# A nanobody against a DUF4440 domain-containing protein

The starting design was a 123-residue nanobody that set all three of its binding loops (CDRs) against strands, loops and a helix of its target, a DUF4440 domain-containing protein. Every structure and binding outcome here came from computation rather than experiment.

Target: MPRPLNEQQAIHALYSRMHRAMVASDTRTLASMLTDDFCLVHMTGYDQPRSEWLAHIESGQMRYHNSVEEDVVVKVDGNKATLRGRNRVNADIWGARGIWPLQLDIDLTLHDGQWLMSGARASTY

Starting nanobody: QVKLEESGGGSVQAGGSLRLSCAASGHLPYTIAIGWFRQVPGKEREGVARIFFNGVDIWYADSVRDRFTISQDNAKNTVYLQMNSLKLEDTAIYYCTLLRFDRSSPSGLEFVWGQGTQVTVSS

In silico complex, binder last:
Amino acid sequence: MPRPLNEQQAIHALYSRMHRAMVASDTRTLASMLTDDFCLVHMTGYDQPRSEWLAHIESGQMRYHNSVEEDVVVKVDGNKATLRGRNRVNADIWGARGIWPLQLDIDLTLHDGQWLMSGARASTY
Amino acid sequence: QVKLEESGGGSVQAGGSLRLSCAASGHLPYTIAIGWFRQVPGKEREGVARIFFNGVDIWYADSVRDRFTISQDNAKNTVYLQMNSLKLEDTAIYYCTLLRFDRSSPSGLEFVWGQGTQVTVSS
Repeated sequence: MPRPLNEQQAIHALYSRMHRAMVASDTRTLASMLTDDFCLVHMTGYDQPRSEWLAHIESGQMRYHNSVEEDVVVKVDGNKATLRGRNRVNADIWGARGIWPLQLDIDLTLHDGQWLMSGARASTY
Repeated sequence: QVKLEESGGGSVQAGGSLRLSCAASGHLPYTIAIGWFRQVPGKEREGVARIFFNGVDIWYADSVRDRFTISQDNAKNTVYLQMNSLKLEDTAIYYCTLLRFDRSSPSGLEFVWGQGTQVTVSS
């Protein structure tokens, strides 16, 4: 059965769409991809709530200018999945503009036939 | 609460060097960035050099790239700015700054500024 491959492709497409929404500052689309309790754990260890992350994108405190995908690994286990994504991200973050090798380790859950991101951890590679 | 104490400012001839120090004290969780901004009288404050995520990324303004070096000593909670090949246009008040996540703030962020130290470059 090619279901695991089809799910991997769907989750990879969701990750690609997330980066496009980040670059477009499209927080409505981003919100539709996230569970209500989604948090982004920054490299500082700060567990940023969903609403705060989206607000920082809207205000321009986190501005993403472009993102180039380099590597994505997806693992699916029933109604749960994990994704490790690696992108070169050109961003203006808290007063500094640069290109950074962003790794996101993303947890996903299946809700009514739709994969949603339930949490993410940011690091560099 | 975080306190930032700058030192090392002063006067120097063009082409000379200075080293600024910034000692950070207080409760420092979730520090995003620590570094230096400067203000030339009559102009807006501008970023000079900043260390992000405890050394993961280091940023320099184009005007100081290859002349200034930012570094940190985590054992002493101190950040340094080595300024070489100084130019007249580097004359400014230099401010140590720290940015951290702070859930208690309405914005979720806290910016802390030192009192500043004067750097004067003469011909």

Residues are numbered sequentially along each chain, not by an antibody scheme. In CDR1, Tyr30 lay across target Thr44, Gly45 and Tyr46. In CDR2, Phe53 rested on target Met43, Thr44 and Trp94, while Phe52 and Trp59 met target Ala96. In CDR3, Phe101 touched both Tyr46 and Trp94 of the target, Arg103 reached the strand carrying target Asp47, and Ser107 and Leu109 met the helix at target His56.

Each variant was made from the working design, meaning the best so far, and compared with it.

## Tyr30 to Arg

Per the model, swapping Tyr30 to Arg probably lowered affinity sharply. The tyrosine had covered target Thr44, Gly45 and Tyr46, and with arginine the nanobody could not be placed reliably. A flat ring may suit the shallow surface over a glycine better than a flexible, charged chain does. Tyr30 stayed.

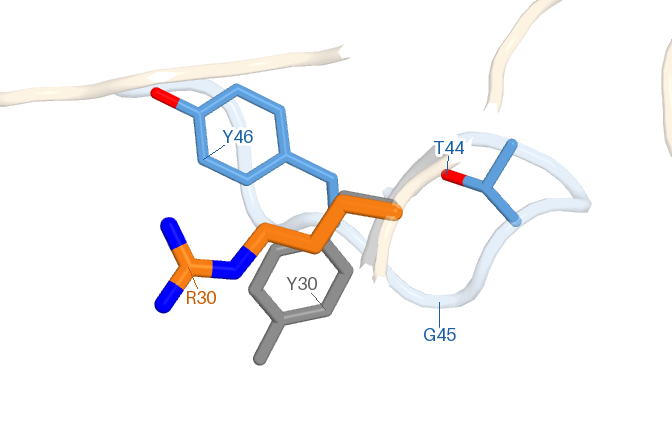
Tyr30 to Arg, with the old side chain in gray, the new one in orange, and target Thr44, Gly45 and Tyr46 in blue. The close-ups each come from a single predicted structure, whose polar contacts are dashed; some don't hold up in repeat predictions, and the text doesn't count them.

## Phe52 to Leu

Given Phe52 to Leu, the nanobody was predicted to bind about as well as before. Leucine kept the contact with target Ala96 and added Trp100. Nearby, binder Phe53 gained target Ile93, binder Val56 gained Trp100, and binder Arg50 moved its hydrogen bond from the backbone of target Trp94 to that of Gly95. This rearrangement brought no net benefit, so the swap was not kept.

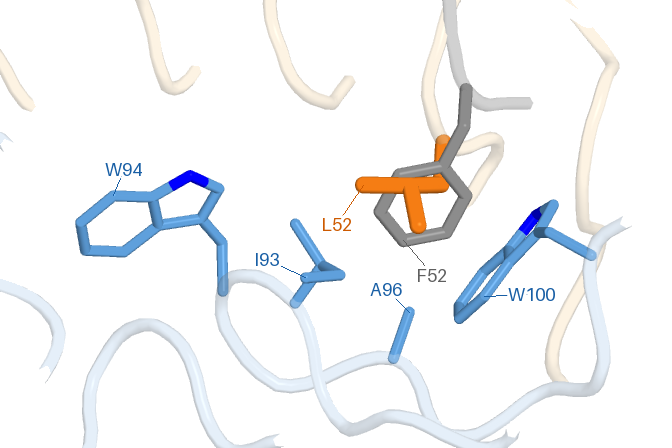
Phe52 to Leu, beside target Ile93, Trp94, Ala96 and Trp100.

## Arg50 to Lys and Phe52 to Tyr

Introducing Arg50 to Lys with Phe52 to Tyr gave looser modelled binding. Arginine had hydrogen-bonded to the backbone of target Trp94, whereas the shorter lysine found no lasting partner. Tyrosine sat on target Ala96 as phenylalanine had. The lost bond is a plausible cause, though the added hydroxyl may also have mattered. Both swaps were dropped.

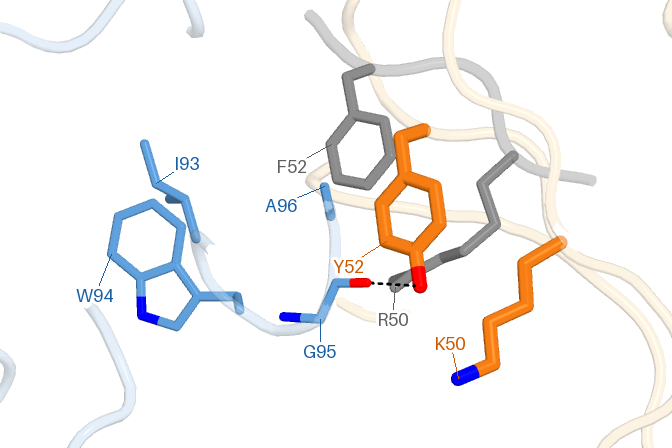
Arg50 to Lys and Phe52 to Tyr, with target Ile93, Trp94, Gly95 and Ala96.

## Asp57 to Lys

Against the target, Asp57 to Lys made for a better predicted binder. This CDR2 aspartate had only grazed target Trp100. Lysine lay against that tryptophan and hydrogen-bonded to the backbone of target Ile99. Both parts of the side chain probably helped: its hydrocarbon stem can cover a ring, and its amine can donate to a backbone carbonyl, which a charged aspartate cannot do. Lys57 entered the working design.

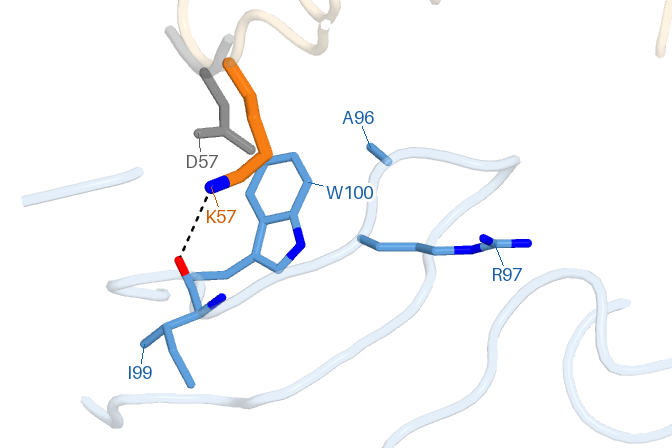
Asp57 to Lys, near target Ala96, Arg97, Ile99 and Trp100.

## Phe53 to Trp and Arg103 to Asn

For the variant with Phe53 to Trp and Arg103 to Asn, computed binding strength shrank. In the working design, Phe53 touched target Met43, Thr44, Trp94 and Trp100, but the bulkier tryptophan kept only Met43 and Trp100. Arg103 had lain against target Tyr46 and Pro49, hydrogen-bonding to Tyr46 and the Asp47 backbone, while asparagine merely brushed Tyr46. Either loss could explain the result, and neither swap was kept.

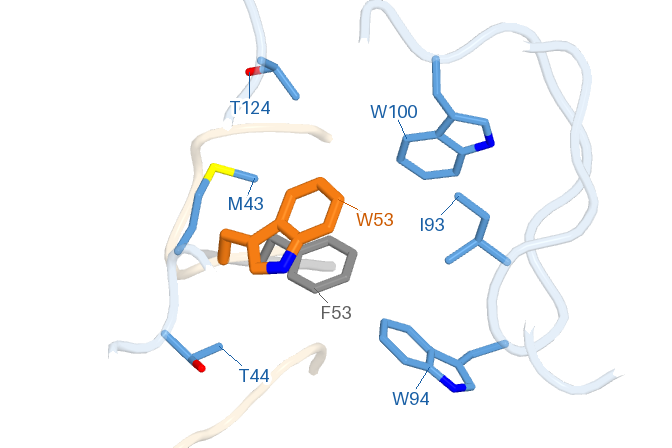
Phe53 to Trp, among target Met43, Thr44, Trp94 and Trp100.

## Phe52 to Met

The change was Phe52 to Met, and the predicted hold on the target was about the same. Phenylalanine now rested on target Gly95 and Ala96, and methionine exchanged Gly95 for Ile93 and Trp100. As with leucine, reaching more residues did not amount to an improvement. Phe52 stayed.

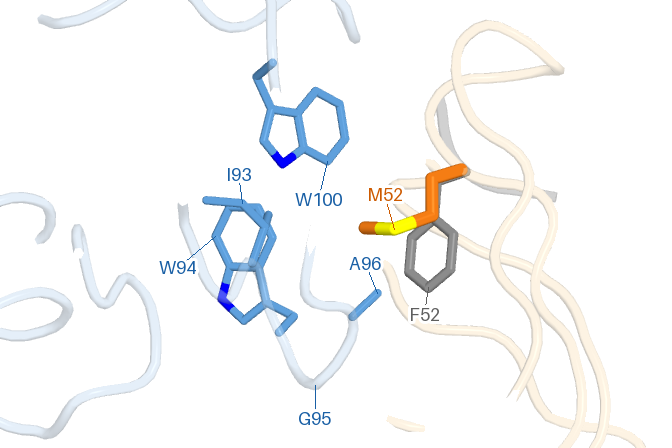
Phe52 to Met, with target Ile93, Gly95, Ala96 and Trp100.

## Thr31 to Pro and Val56 to Glu

According to the model, Thr31 to Pro with Val56 to Glu probably lowered affinity. Position 31 skimmed target Thr44 either way. Valine had sat against target Met43, but glutamate made only glancing contact with Met43, Trp100 and Thr124, and binder Arg103 lost its packing against target Tyr46. A charge beside nonpolar residues may have been costly, or proline may have constrained CDR1. The pair was set aside.

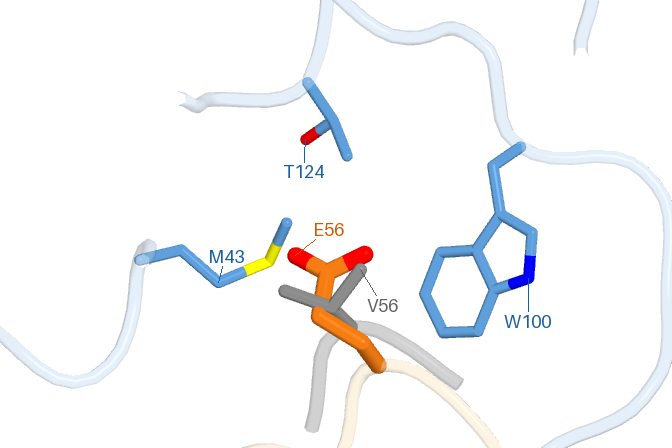
Val56 to Glu, near target Met43, Trp100 and Thr124.

## Ile32 to Thr

With Ile32 to Thr, the nanobody was expected to bind worse. Both side chains leaned on target Trp94, so the contacts alone did not explain the decline. Threonine is smaller and more polar, and may be a poorer partner for an indole ring. Ile32 was retained.

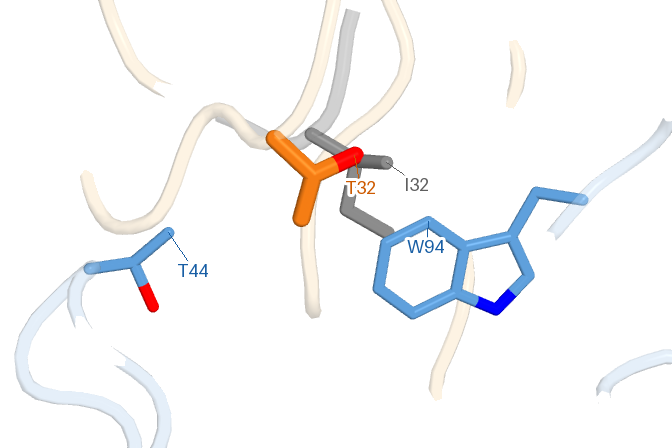
Ile32 to Thr, beside target Thr44 and Trp94.

## Phe101 to Val and Ser107 to Ile

Introducing Phe101 to Val and Ser107 to Ile gave far looser predicted binding. Phe101 had nestled among target His42, Thr44, Tyr46 and Trp94, and the backbone of Ser107 had hydrogen-bonded to target His56. The variant had no dependable binding position. Removing the ring, disturbing the loop at 107, or both could have been responsible, and the working design stood.

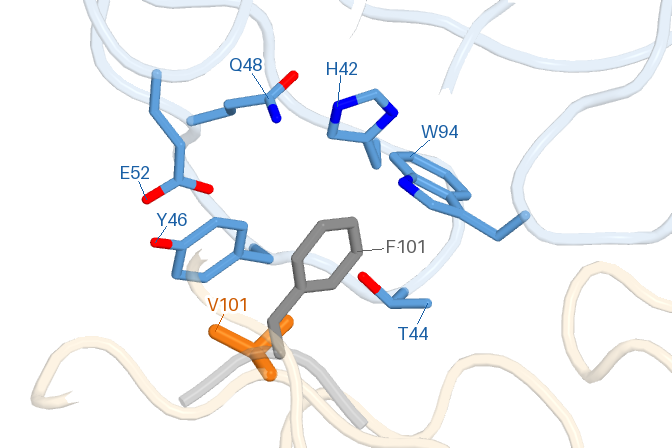
Phe101 to Val, with the variant laid onto the earlier design's pose near target His42, Thr44, Tyr46 and Trp94.

## Phe101 to Trp and Arg103 to Ser

For the variant with Phe101 to Trp and Arg103 to Ser, modelled binding strength fell steeply. Tryptophan kept the phenylalanine's partners and added target Gln48 and His56. However, serine hardly reached target Tyr46, the arginine's hydrogen bonds were gone, and binder Phe53 lost target Trp94. The larger ring may have failed to offset the missing arginine, or may itself have crowded the site. Both swaps were dropped.

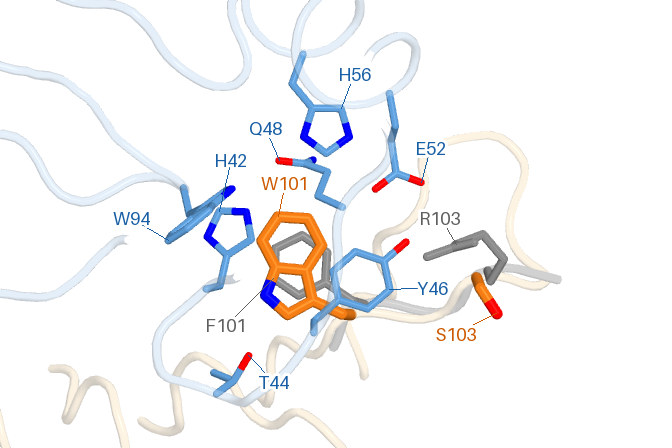
Phe101 to Trp and Arg103 to Ser, with target His42, Tyr46, Gln48, His56 and Trp94.

## Arg103 to Leu and Gly108 to Asn

The changes were Arg103 to Leu and Gly108 to Asn, and the computed hold was much looser. Leucine still lay on target Tyr46, but its side chain cannot form hydrogen bonds. Asparagine pressed against and hydrogen-bonded to target Glu52, which glycine had scarcely reached, while binder Ser107 lost its bond to target His56. The new bond apparently did not repay these losses, and neither swap was carried forward.

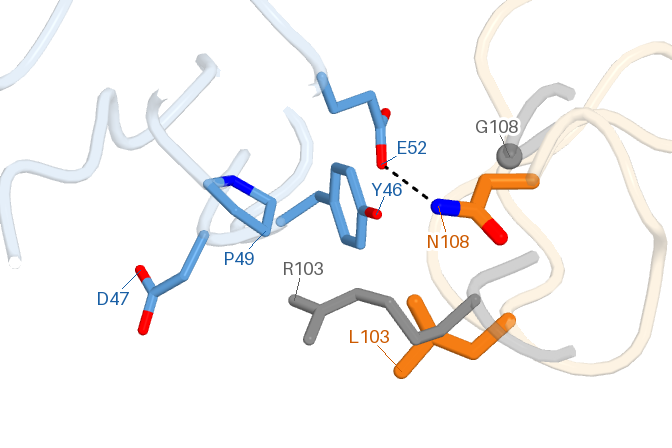
Arg103 to Leu and Gly108 to Asn, near target Tyr46, Asp47, Pro49 and Glu52.

## Arg103 to Phe

Per the model, Arg103 to Phe probably cut affinity greatly. Arginine had engaged target Tyr46, Asp47 and Pro49, and with phenylalanine no trustworthy complex emerged. Because this swap came alone, it showed that position 103 mattered in its own right. Together with the asparagine, serine and leucine variants, it suggested a need for both reach and hydrogen-bond donors. Arg103 stayed.

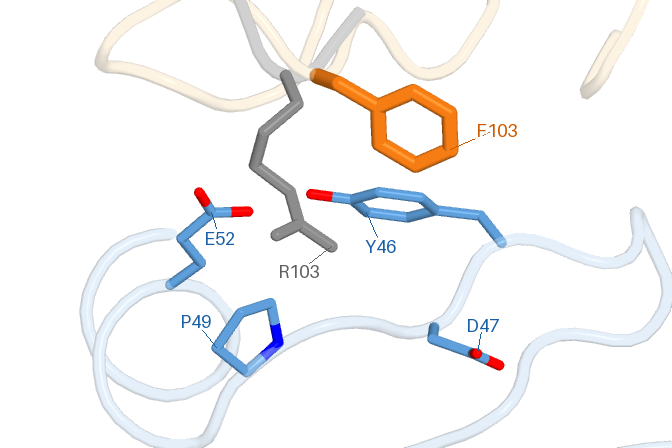
Arg103 to Phe, beside target Tyr46, Asp47, Pro49 and Glu52.

## Phe101 to Gln and Ser105 to Leu

Given Phe101 to Gln and Ser105 to Leu, the nanobody was predicted to bind better. Glutamine gave up target His42, stayed against Tyr46 and Trp94, and hydrogen-bonded to Thr44. Binder Arg103 lost its hydrogen bond to target Tyr46 but settled against Asp47. Position 105 had no consistent target contact before or after.

An amide may suit a site where a polar threonine adjoins aromatic rings. Still, neither swap was tested alone, and leucine could have acted through the shape of the loop. Both joined Lys57 in the working design.

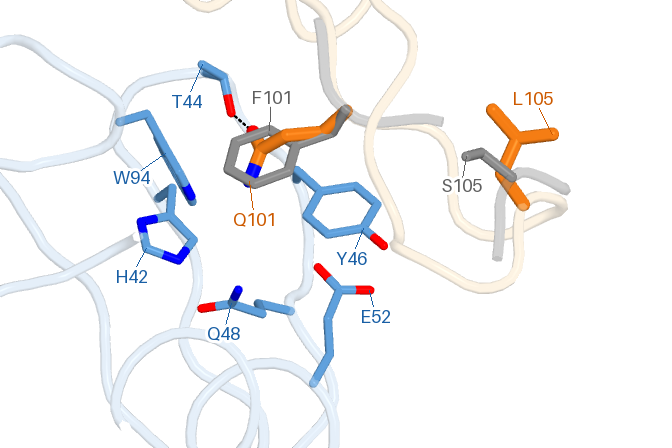
Phe101 to Gln and Ser105 to Leu, with target His42, Thr44, Tyr46 and Trp94.

## Phe52 to Leu, alongside Lys57, Gln101 and Leu105

Introducing Phe52 to Leu into this working design gave looser computed binding. Leucine kept target Ala96 but lost Gly95, and this time did not gain Trp100. Binder Leu99 gained packing against target Trp94, while binder Arg103 lost its packing against target Asp47. The same swap had been roughly neutral at the start, so its effect appeared to depend on the rest of the design. Phe52 remained.

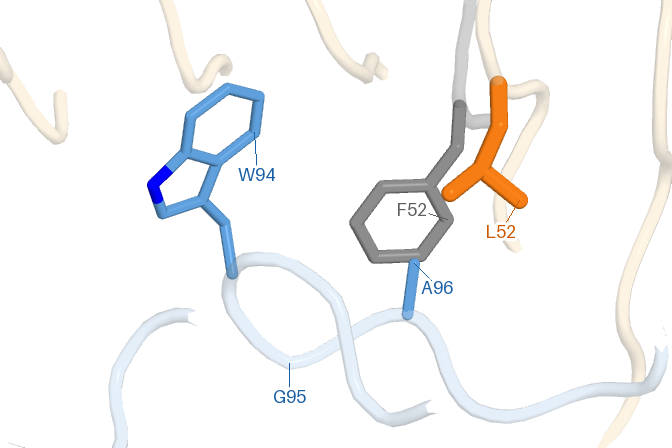
Phe52 to Leu, near target Trp94, Gly95 and Ala96.

## Ser107 to Ile

Ser107 to Ile made for a far worse predicted binder. Serine had bonded to target His56 through its backbone, and the variant could not be positioned with any certainty. Isoleucine has the same backbone groups, so its branched bulk may have crowded the helix or reshaped the loop. This swap might also have sufficed to spoil the earlier pairing with Phe101 to Val, leaving valine's own effect unknown. Ser107 stayed.

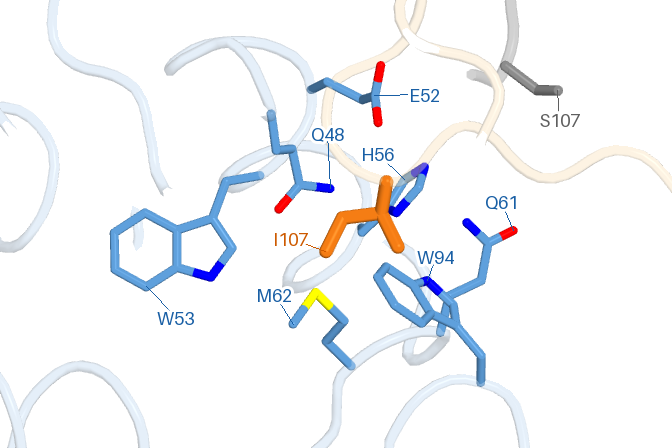
Ser107 to Ile, with the variant laid onto the earlier design's pose near target Glu52, Trp53, His56 and Gln61.

## Phe53 to Asp

For the Phe53 to Asp variant, expected binding strength shrank drastically. The ring had sat among target Met43, Thr44, Trp94 and Trp100, and with aspartate the model found no convincing fit. A short, charged group would probably leave this largely nonpolar patch unfilled while paying to shed its water. The swap was rejected.

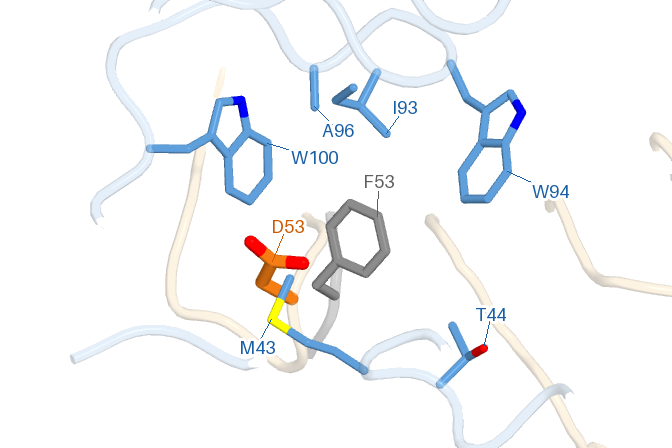
Phe53 to Asp, with the variant laid onto the earlier design's pose among target Met43, Thr44, Trp94 and Trp100.

## Leu99 to Thr

The change was Leu99 to Thr, and the modelled hold was far looser. In the working design this CDR3 leucine only grazed target Trp94, yet threonine left the nanobody's placement uncertain. So light a contact did not explain so large a loss. Leucine may instead have supported the loop from within, and it was retained.

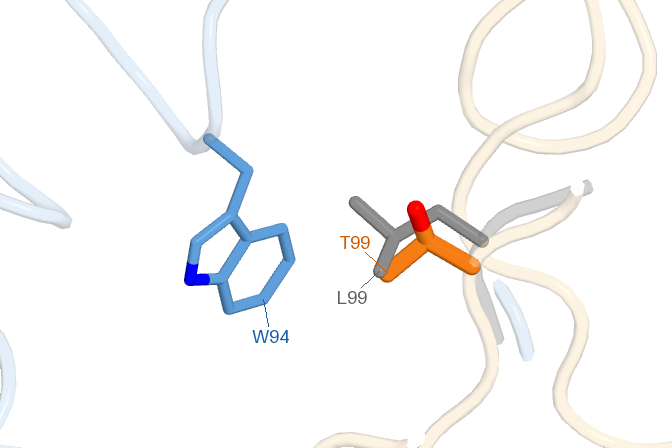
Leu99 to Thr, beside target Trp94.

## The final design

The best design carried Asp57 to Lys, Phe101 to Gln and Ser105 to Leu. It was predicted to bind far better than the start, and its interface was modelled with confidence.

Final nanobody: QVKLEESGGGSVQAGGSLRLSCAASGHLPYTIAIGWFRQVPGKEREGVARIFFNGVKIWYADSVRDRFTISQDNAKNTVYLQMNSLKLEDTAIYYCTLLRQDRSLPSGLEFVWGQGTQVTVSS

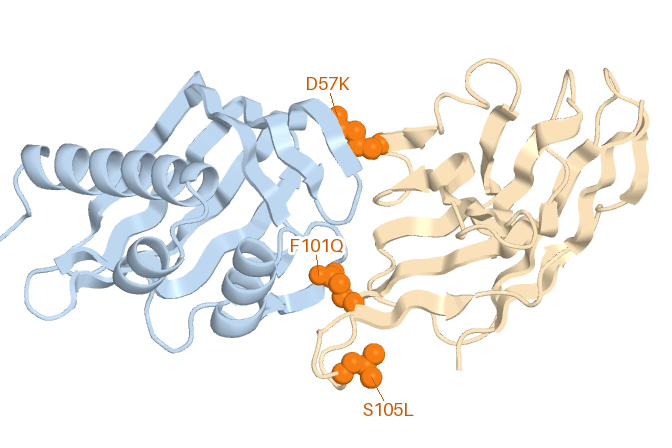
The whole final complex, with the target in pale blue, the nanobody in pale orange, and the side chains that differ from the start as orange spheres.

## What this target wants from a binder

The predictions favored nonpolar cover for the target surface around Met43, Trp94 and Trp100. On the binder, that meant phenylalanine at 53 and isoleucine at 32, flanked by tyrosine at 30 over target Thr44 to Tyr46. Binder position 52 was more tolerant of other hydrophobic side chains, although none beat phenylalanine and leucine's effect depended on context.

They also favored long polar side chains able to reach hydrogen-bond partners: binder Lys57 to the backbone of target Ile99, and binder Arg103 to the backbone of target Asp47. Binder Gln101, bonded to target Thr44, was favored in combination with Leu105. Elsewhere in CDR3, the preference was for a small serine at 107, by target His56, and for leucine at 99 despite its slight contact.

The binder swaps to avoid, on these predictions, were arginine at 30, aspartate at 53, threonine at 32 or 99, branched bulk at 107, and anything at 103 that gives up arginine's reach or hydrogen bonding. Lysine at 50, tryptophan at 53 or 101, and glutamate at 56 deserve caution, but they appeared only in paired swaps, so their individual effects remained unresolved.